The binder covered a patch of an acyl-CoA thioesterase where the exposed edge of a β-strand runs beside a helix. Such an edge offers backbone hydrogen bonds to a partner strand, while the side chains around it offer a largely nonpolar surface.

Target sequence: MVYTTKKPLRFGDCDPSGIAYFPSYLNILVGVLEDFFASLGFPWKAMTDERRIGVPTVRLDLTFRRPGFQGDELDFALAVHGIGRSSLDMEHTVSARGIELWTAKHRIVATSLDSHASLPWPDDIRTALTSHLETPHAHHPAT

Starting binder, a 64-residue minibinder: MKKYRLRNDDGNVMDVIVGENSIHIEFYREGDDTPFASPFDFSEFIDEFFKFEEAGEEVDDELR

Co-folded model of the target and the binder:
Amino acid sequence: MVYTTKKPLRFGDCDPSGIAYFPSYLNILVGVLEDFFASLGFPWKAMTDERRIGVPTVRLDLTFRRPGFQGDELDFALAVHGIGRSSLDMEHTVSARGIELWTAKHRIVATSLDSHASLPWPDDIRTALTSHLETPHAHHPAT
Amino acid sequence: MKKYRLRNDDGNVMDVIVGENSIHIEFYREGDDTPFASPFDFSEFIDEFFKFEEAGEEVDDELR
Repeated sequence: MVYTTKKPLRFGDCDPSGIAYFPSYLNILVGVLEDFFASLGFPWKAMTDERRIGVPTVRLDLTFRRPGFQGDELDFALAVHGIGRSSLDMEHTVSARGIELWTAKHRIVATSLDSHASLPWPDDIRTALTSHLETPHAHHPAT
Repeated sequence: MKKYRLRNDDGNVMDVIVGENSIHIEFYREGDDTPFASPFDFSEFIDEFFKFEEAGEEVDDELR
């Protein structure tokens, strides 16, 4: 199952010409990830305050195709591609006006906020993340 | 292709490789063989990266 959400590209996200600044995209993306966890029943405040678990990003690979402009409604699609012992591999596809603007390959790691070491995903969180696991488009080509 | 490395006072590191139409970012703790990011919102790292990019082509985060 792909998680989808919409985010506006606002005046403060853009340079004076109305084109999105790259750092603004990352701030929006972190919010999308937070919203994804909340949609599964795991709001980040509860994860950090009660369970002492963070999900820091360890790798992000972005590919840009077209600029975003002030006033665009950004369509985010989050696909879970892999779940390791403590890791989650996702791909984000971001579109506006029916046009793909950029994609990101994104890895996070479940981490103790007390020890700063990685932890295995708790079973309840792992189960929820697995319910969104997509078979990657790495399906072997079919003739 | 430009490379940047930023550090904060907690020993967290952000490595950035900027290509023509791509950006690769890794986050890790100093002294660790594997990447781990700080639990900080990485917007703080991005703000520092933006400041260093304006100052030069290659930047080490020396003073955080």

At the start, the binder's third strand and the turn before it paired with the backbone of target Val58, Leu60, Leu62 and Phe64. Its helix laid Phe42 and Ile46 against the target helix, around Leu26. Every structure and binding effect described here was computed, not measured. A script chose the mutations, and each candidate was built on and compared with the best design so far, the incumbent.

After E26I+S38T, the binder showed parity in predicted affinity with the starting design, which remained the incumbent. Binder Ile26 leaned on target Arg59, which the glutamate had only grazed, but binder His24 lost its own contact with that arginine. Thr38 found no lasting partner. One contact seems to have been traded for another.

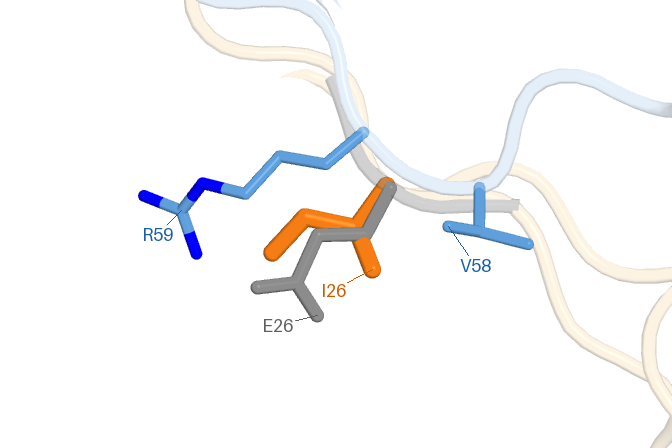
Binder mutation E26I beside target Val58 and Arg59, with the old side chain in gray, the new one in orange and target residues in blue. Each close-up shows one of several predicted models, with close polar atoms joined by dashes; the text follows the consensus of the predictions, so the two can differ.

Relative to the incumbent, I25F+S43L strengthened the predicted association, and both mutations were kept. On the binder's strand, Ile25 had reached only target Leu60, whereas Phe25 also met Phe22 and Leu62 and retained the backbone bond. On its helix, Leu43 covered target Leu26, Asn27 and Val30, where serine had hardly made contact. Both larger side chains plausibly buried more nonpolar surface.

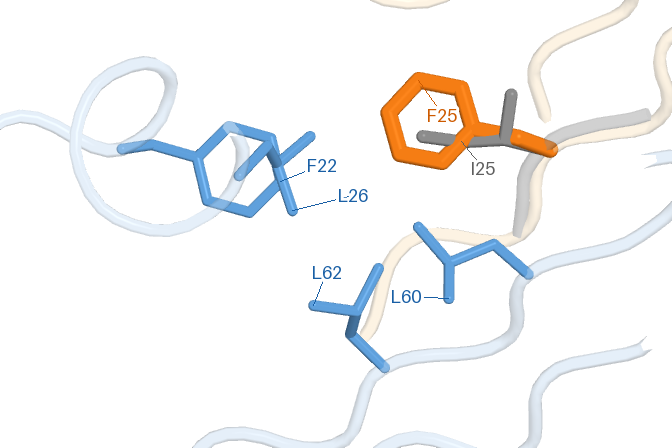
Binder mutation I25F among target Phe22, Leu26, Leu60 and Leu62.

The P39A+F42M+F50L+E54A variant came next, with modelled binding on par with the incumbent's, and was set aside. In the binder's helix, Ala39 let go of target Pro56, Met42 kept only Thr57 from the phenylalanine's partners, and Ala54 lost a hydrogen bond to Tyr21. Leu50 still covered target Phe22 and Pro23. The contacts do not explain why these losses cost so little.

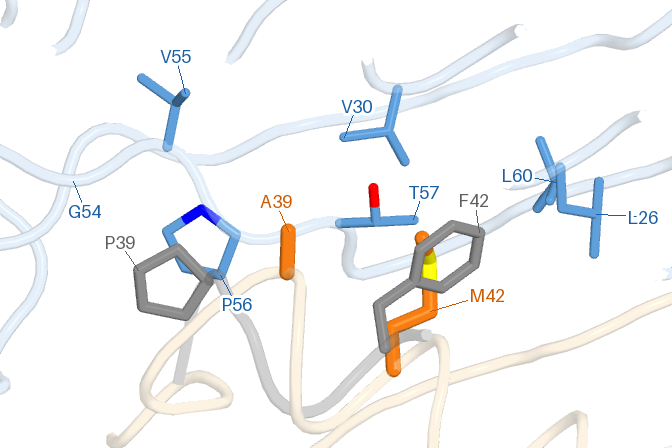
Binder mutations F42M and P39A near target Leu26, Val30, Pro56, Thr57 and Leu60.

With I23L+F27V+F36A+P39Q, the binder lost predicted affinity, so the incumbent stayed. Binder Leu23 touched target Leu62 in place of Phe64, and Gln39 only brushed Pro56 and Thr57. Val27 kept its backbone bond but lacked the ring that had rested on target Thr57 and Val58, while Ala36 was left with a faint touch on Val58. Binder Phe25 also slipped off target Phe22 and Leu62, suggesting a looser fit along the strand.

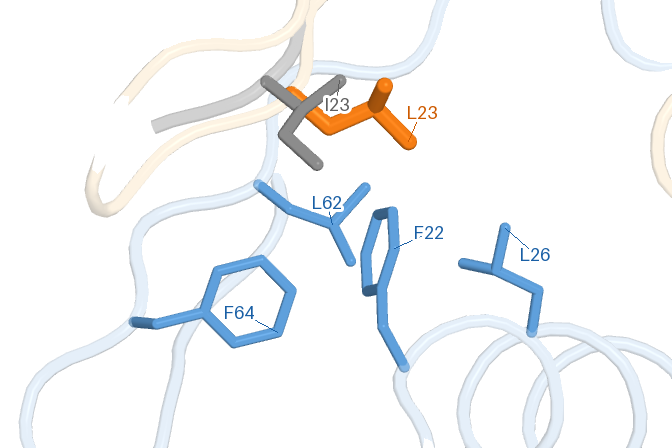
Binder mutation I23L with target Phe22, Leu26, Leu62 and Phe64.

On their own, I23L+P39Q did not alter the computed association and were not adopted. Binder Leu23 matched isoleucine's contacts with target Phe22 and Phe64. Gln39 reached target Trp44 and hydrogen-bonded to Thr57 and the Val55 backbone, with no net benefit. The previous loss therefore probably involved F27V, F36A or both.

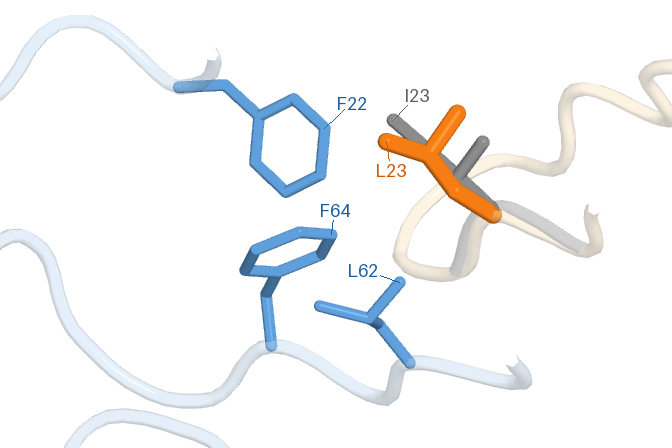
Binder mutation I23L next to target Phe22, Leu62 and Phe64.

For I23L+F27N+P35V+P39Q, predicted binding was stronger, and this candidate became the incumbent. Binder Leu23 and Asn27 preserved the strand pairing, while Gln39 hydrogen-bonded to both the backbone and side chain of target Thr57. Val35 met target His116, where proline had made no lasting contact, and binder Thr34 and Phe36 formed backbone bonds with target Ser118 and His116. Since the other pair had been neutral, F27N, P35V or both likely tipped the balance, perhaps by letting the binder's loop settle against this target loop.

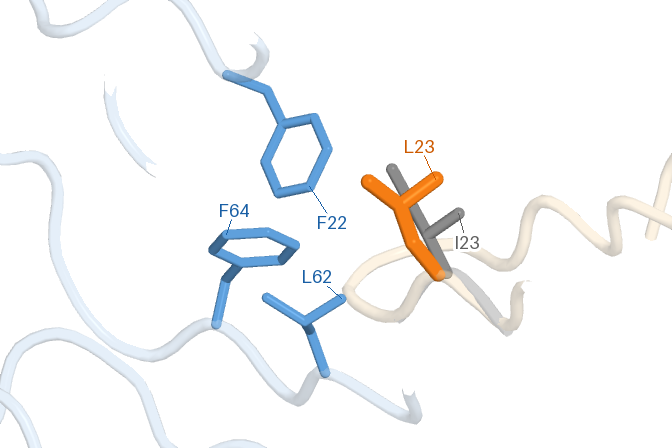
Binder mutation I23L alongside target Phe22, Leu62 and Phe64.

After T34D+A37P+I46V, the binder gained predicted affinity, and all three were carried forward. Binder Asp34 kept the backbone bond to target Ser118 and added another hydrogen bond, a natural role for a carboxylate near a serine. Pro37, like alanine, only skimmed target Pro56 but may have stiffened the loop, where binder Val35 now also reached target Ala117. The smaller Val46 held target Phe22 and Leu26 but not Pro23.

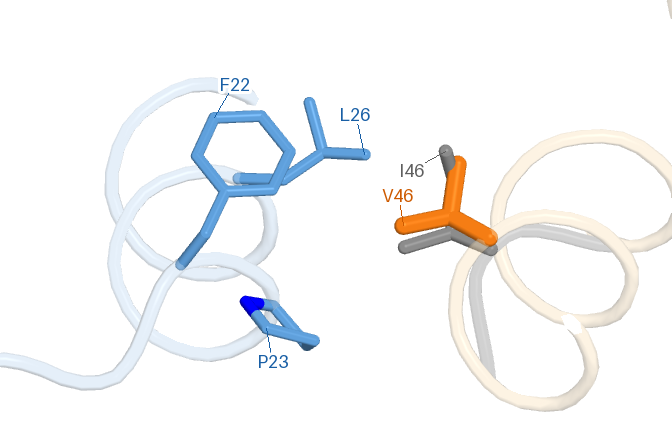
Binder mutation I46V facing target Phe22, Pro23 and Leu26.

Relative to the incumbent, F36Y+Q39D+L43F greatly weakened the modelled association and was discarded. Binder Tyr36 kept the phenylalanine's contacts with target Val58, Val109 and Thr111, and Phe43 touched more of the target helix than leucine had. Asp39 lost target Val30 and the Thr57 side-chain bond. Burying a charge or a hydroxyl may have been costly, though the contacts single out no culprit.

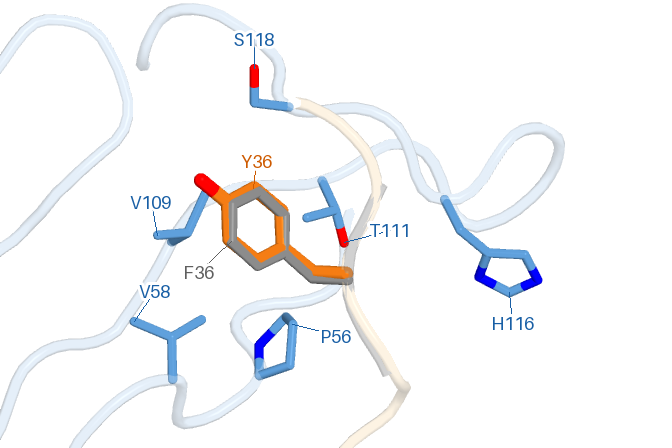
Binder mutation F36Y amid target Pro56, Val58, Val109, Thr111, His116 and Ser118.

The H24S+K51D variant was predicted to bind more strongly and took over as incumbent. Binder Ser24 kept the hydrogen bond to target Asp61 without histidine's bulk, and binder Glu26 now lay against target Arg59, a favorable pairing of charges. Asp51, like lysine, scarcely reached target Tyr21. Making room around the arginine is one possible explanation, but neither mutation was tested alone.

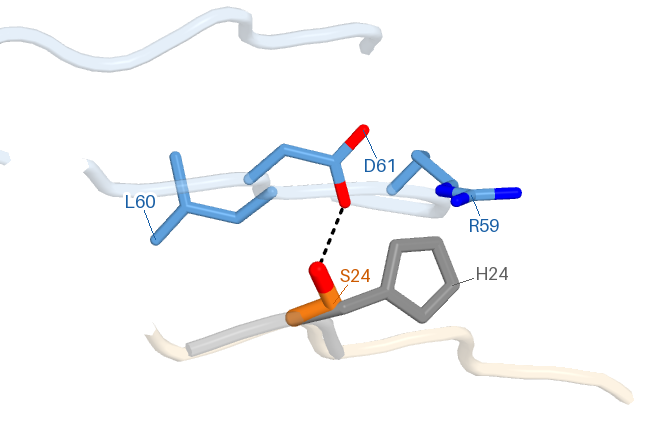
Binder mutation H24S across from target Arg59, Leu60 and Asp61.

With D47K+F50H, the binder suffered a large loss in predicted affinity, and the incumbent stood. Binder Lys47 gave up the aspartate's marginal contact with target Pro23. His50 touched target Tyr21, Phe22 and Pro23 just as phenylalanine had, so contacts alone do not account for the drop. A polar ring may suit that greasy patch poorly, and the charge reversal could have contributed.

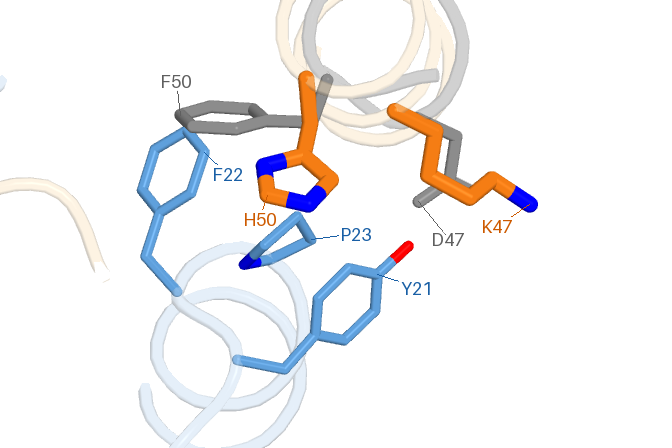
Binder mutations F50H and D47K near target Tyr21, Phe22 and Pro23.

F42K+F50G sharply weakened the computed association and was rejected. Binder Phe42 had covered target Leu26, Thr57 and Leu60, but lysine made no stable contact. Gly50 had no side chain to lay over target Tyr21, Phe22 and Pro23. Stripping both hydrophobic anchors from the helix probably explains the loss, and binder Gln39 also lost its bond to the target Thr57 backbone.

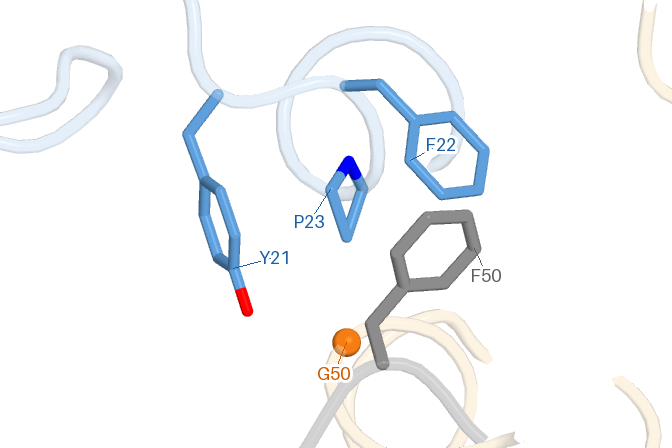
Binder mutation F50G opposite target Tyr21, Phe22 and Pro23.

For N21D+S22G+F50H, predicted binding was weaker than the incumbent's, and nothing was kept. Binder Asp21 retained the backbone bond to target Phe64, and Gly22, like serine, only grazed the strand. His50 again held its partners, but binder Phe42 and Leu43 came off target Leu26. This second loss with histidine fit a preference for a nonpolar residue at position 50, without proving it.

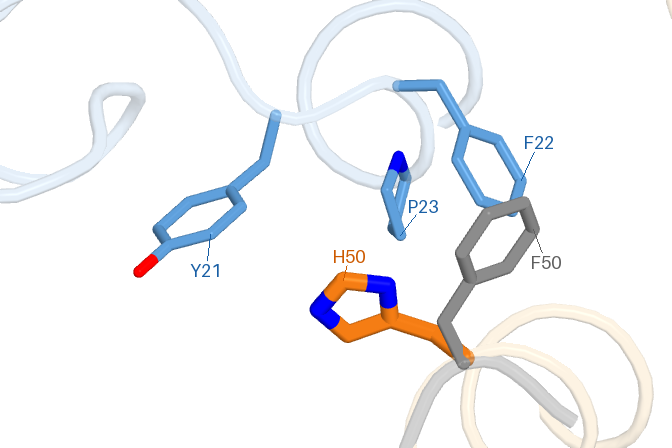
Binder mutation F50H against target Tyr21, Phe22 and Pro23.

After V35T+S38I+F50Y+E54M, predicted affinity fell far below the incumbent's, and the candidate was dropped. Binder Thr35 kept target His116 but lost Ala117, while Tyr50 kept Tyr21 but lost Phe22 and Pro23. Ile38 gained target Leu113 and His116, and Met54 found no partner. The new hydroxyls at two formerly nonpolar contacts may have outweighed whatever isoleucine added.

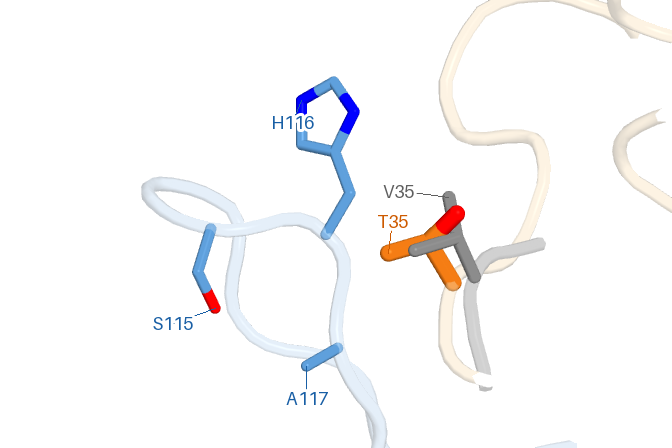
Binder mutation V35T beside target Ser115, His116 and Ala117.

Relative to the incumbent, F25V+F42L weakened the predicted association and was not retained. Binder Val25 reached only target Leu60, giving up Phe22 and Leu62, and Leu42 exchanged Leu26 and Leu60 for Val30. The binder shifted, losing hydrogen bonds to target Asp61 and Ser118. Together, the smaller side chains apparently underfilled the space between the target's strand and helix.

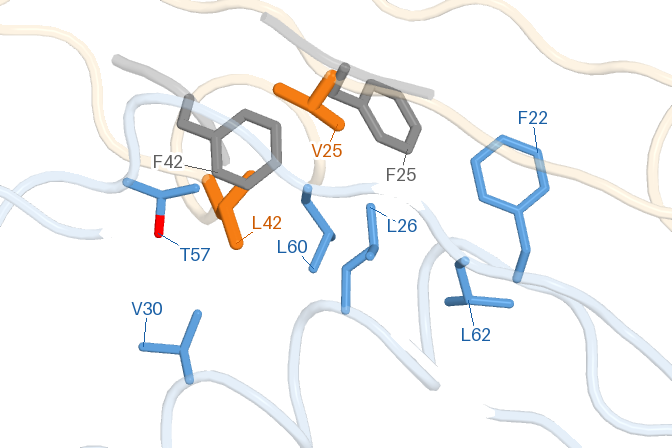
Binder mutations F25V and F42L with target Phe22, Leu26, Val30, Thr57, Leu60 and Leu62.

Modelled binding of the N8S+N27V+F36E+F42M variant was far weaker, leaving the incumbent in place. Binder position 8 stayed clear of the target, Val27 lost asparagine's bond to the target Thr57 backbone, and Met42 swapped Leu26 for Val58. Glu36 abandoned target Val58, Val109, Thr111 and the His116 backbone for Ser118, and binder Asp34 lost its bonds there. A charge probably could not occupy the phenylalanine's mostly nonpolar site, unsettling the loop.

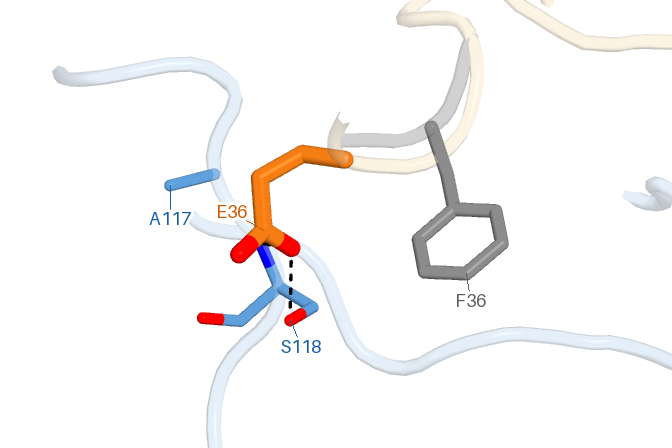
Binder mutation F36E near target Ala117 and Ser118, with the old binder laid onto the new pose.

With L23F+F36Y, the binder showed a steep loss in predicted affinity, and neither mutation was kept. Binder Phe23 held target Phe22 but lost Phe64. Tyr36 left target Val58, Val109 and Thr111 to lie against His116 and Ala117, forfeiting its backbone bond. Both candidates carrying this tyrosine fared much worse, which casts suspicion on its hydroxyl, although it never appeared alone.

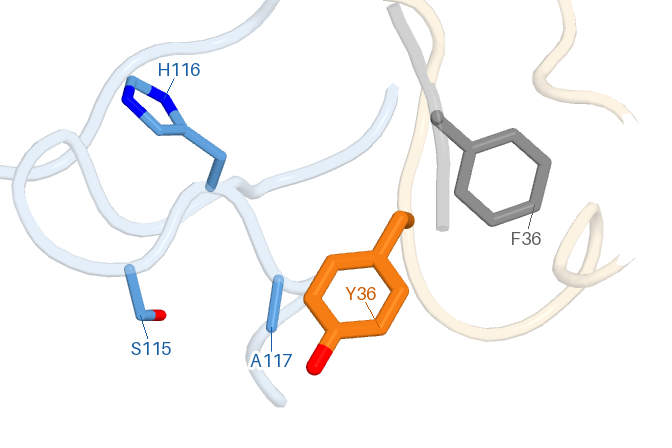
Binder mutation F36Y near target Ser115, His116 and Ala117, with the old binder laid onto the new pose.

The best design overall combined I25F+S43L, I23L+F27N+P35V+P39Q, T34D+A37P+I46V and H24S+K51D. It was predicted to bind far better than the start, with a confidently modelled interface.

Final binder: MKKYRLRNDDGNVMDVIVGENSLSFENYREGDDDVFPSQFDFLEFVDEFFDFEEAGEEVDDELR

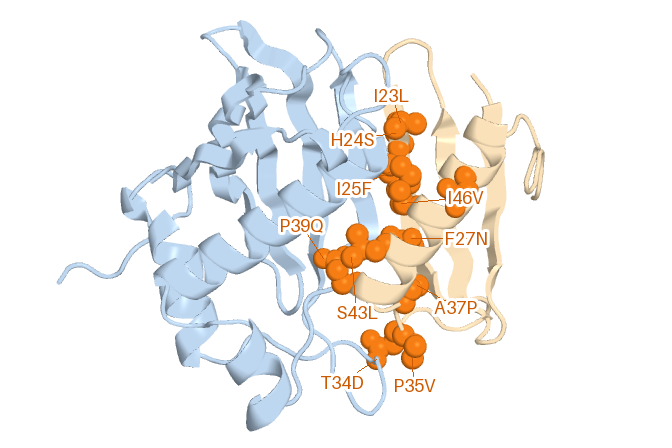
The final complex, with the target in pale blue, the binder in pale orange and side chains that differ from the start as orange spheres.

The predictions favored a binder that paired with the target's strand from Val58 to Phe64 and filled the adjoining nonpolar surface. Phenylalanine suited binder position 25, against target Phe22, Leu60 and Leu62, and position 42, against Leu26 and Leu60, though methionine was tolerated there once. Position 50 favored phenylalanine, or perhaps leucine, over target Phe22 and Pro23. Aliphatic side chains served at binder positions 23, 43 and 46.

They also favored a grip on the target's His116 to Ser118 loop through binder Asp34, Val35 and Phe36, with that ring resting on target Val58, Val109 and Thr111. Polar residues fitted where they had partners: binder Asn27 and Gln39 at target Thr57, Ser24 at Asp61, and Glu26 at Arg59. Since mutations came in groups, individual blame is uncertain, but the models argued against polar or charged replacements at binder positions 36, 42 and 50, aspartate at 39, and shrinking 25 and 42 together.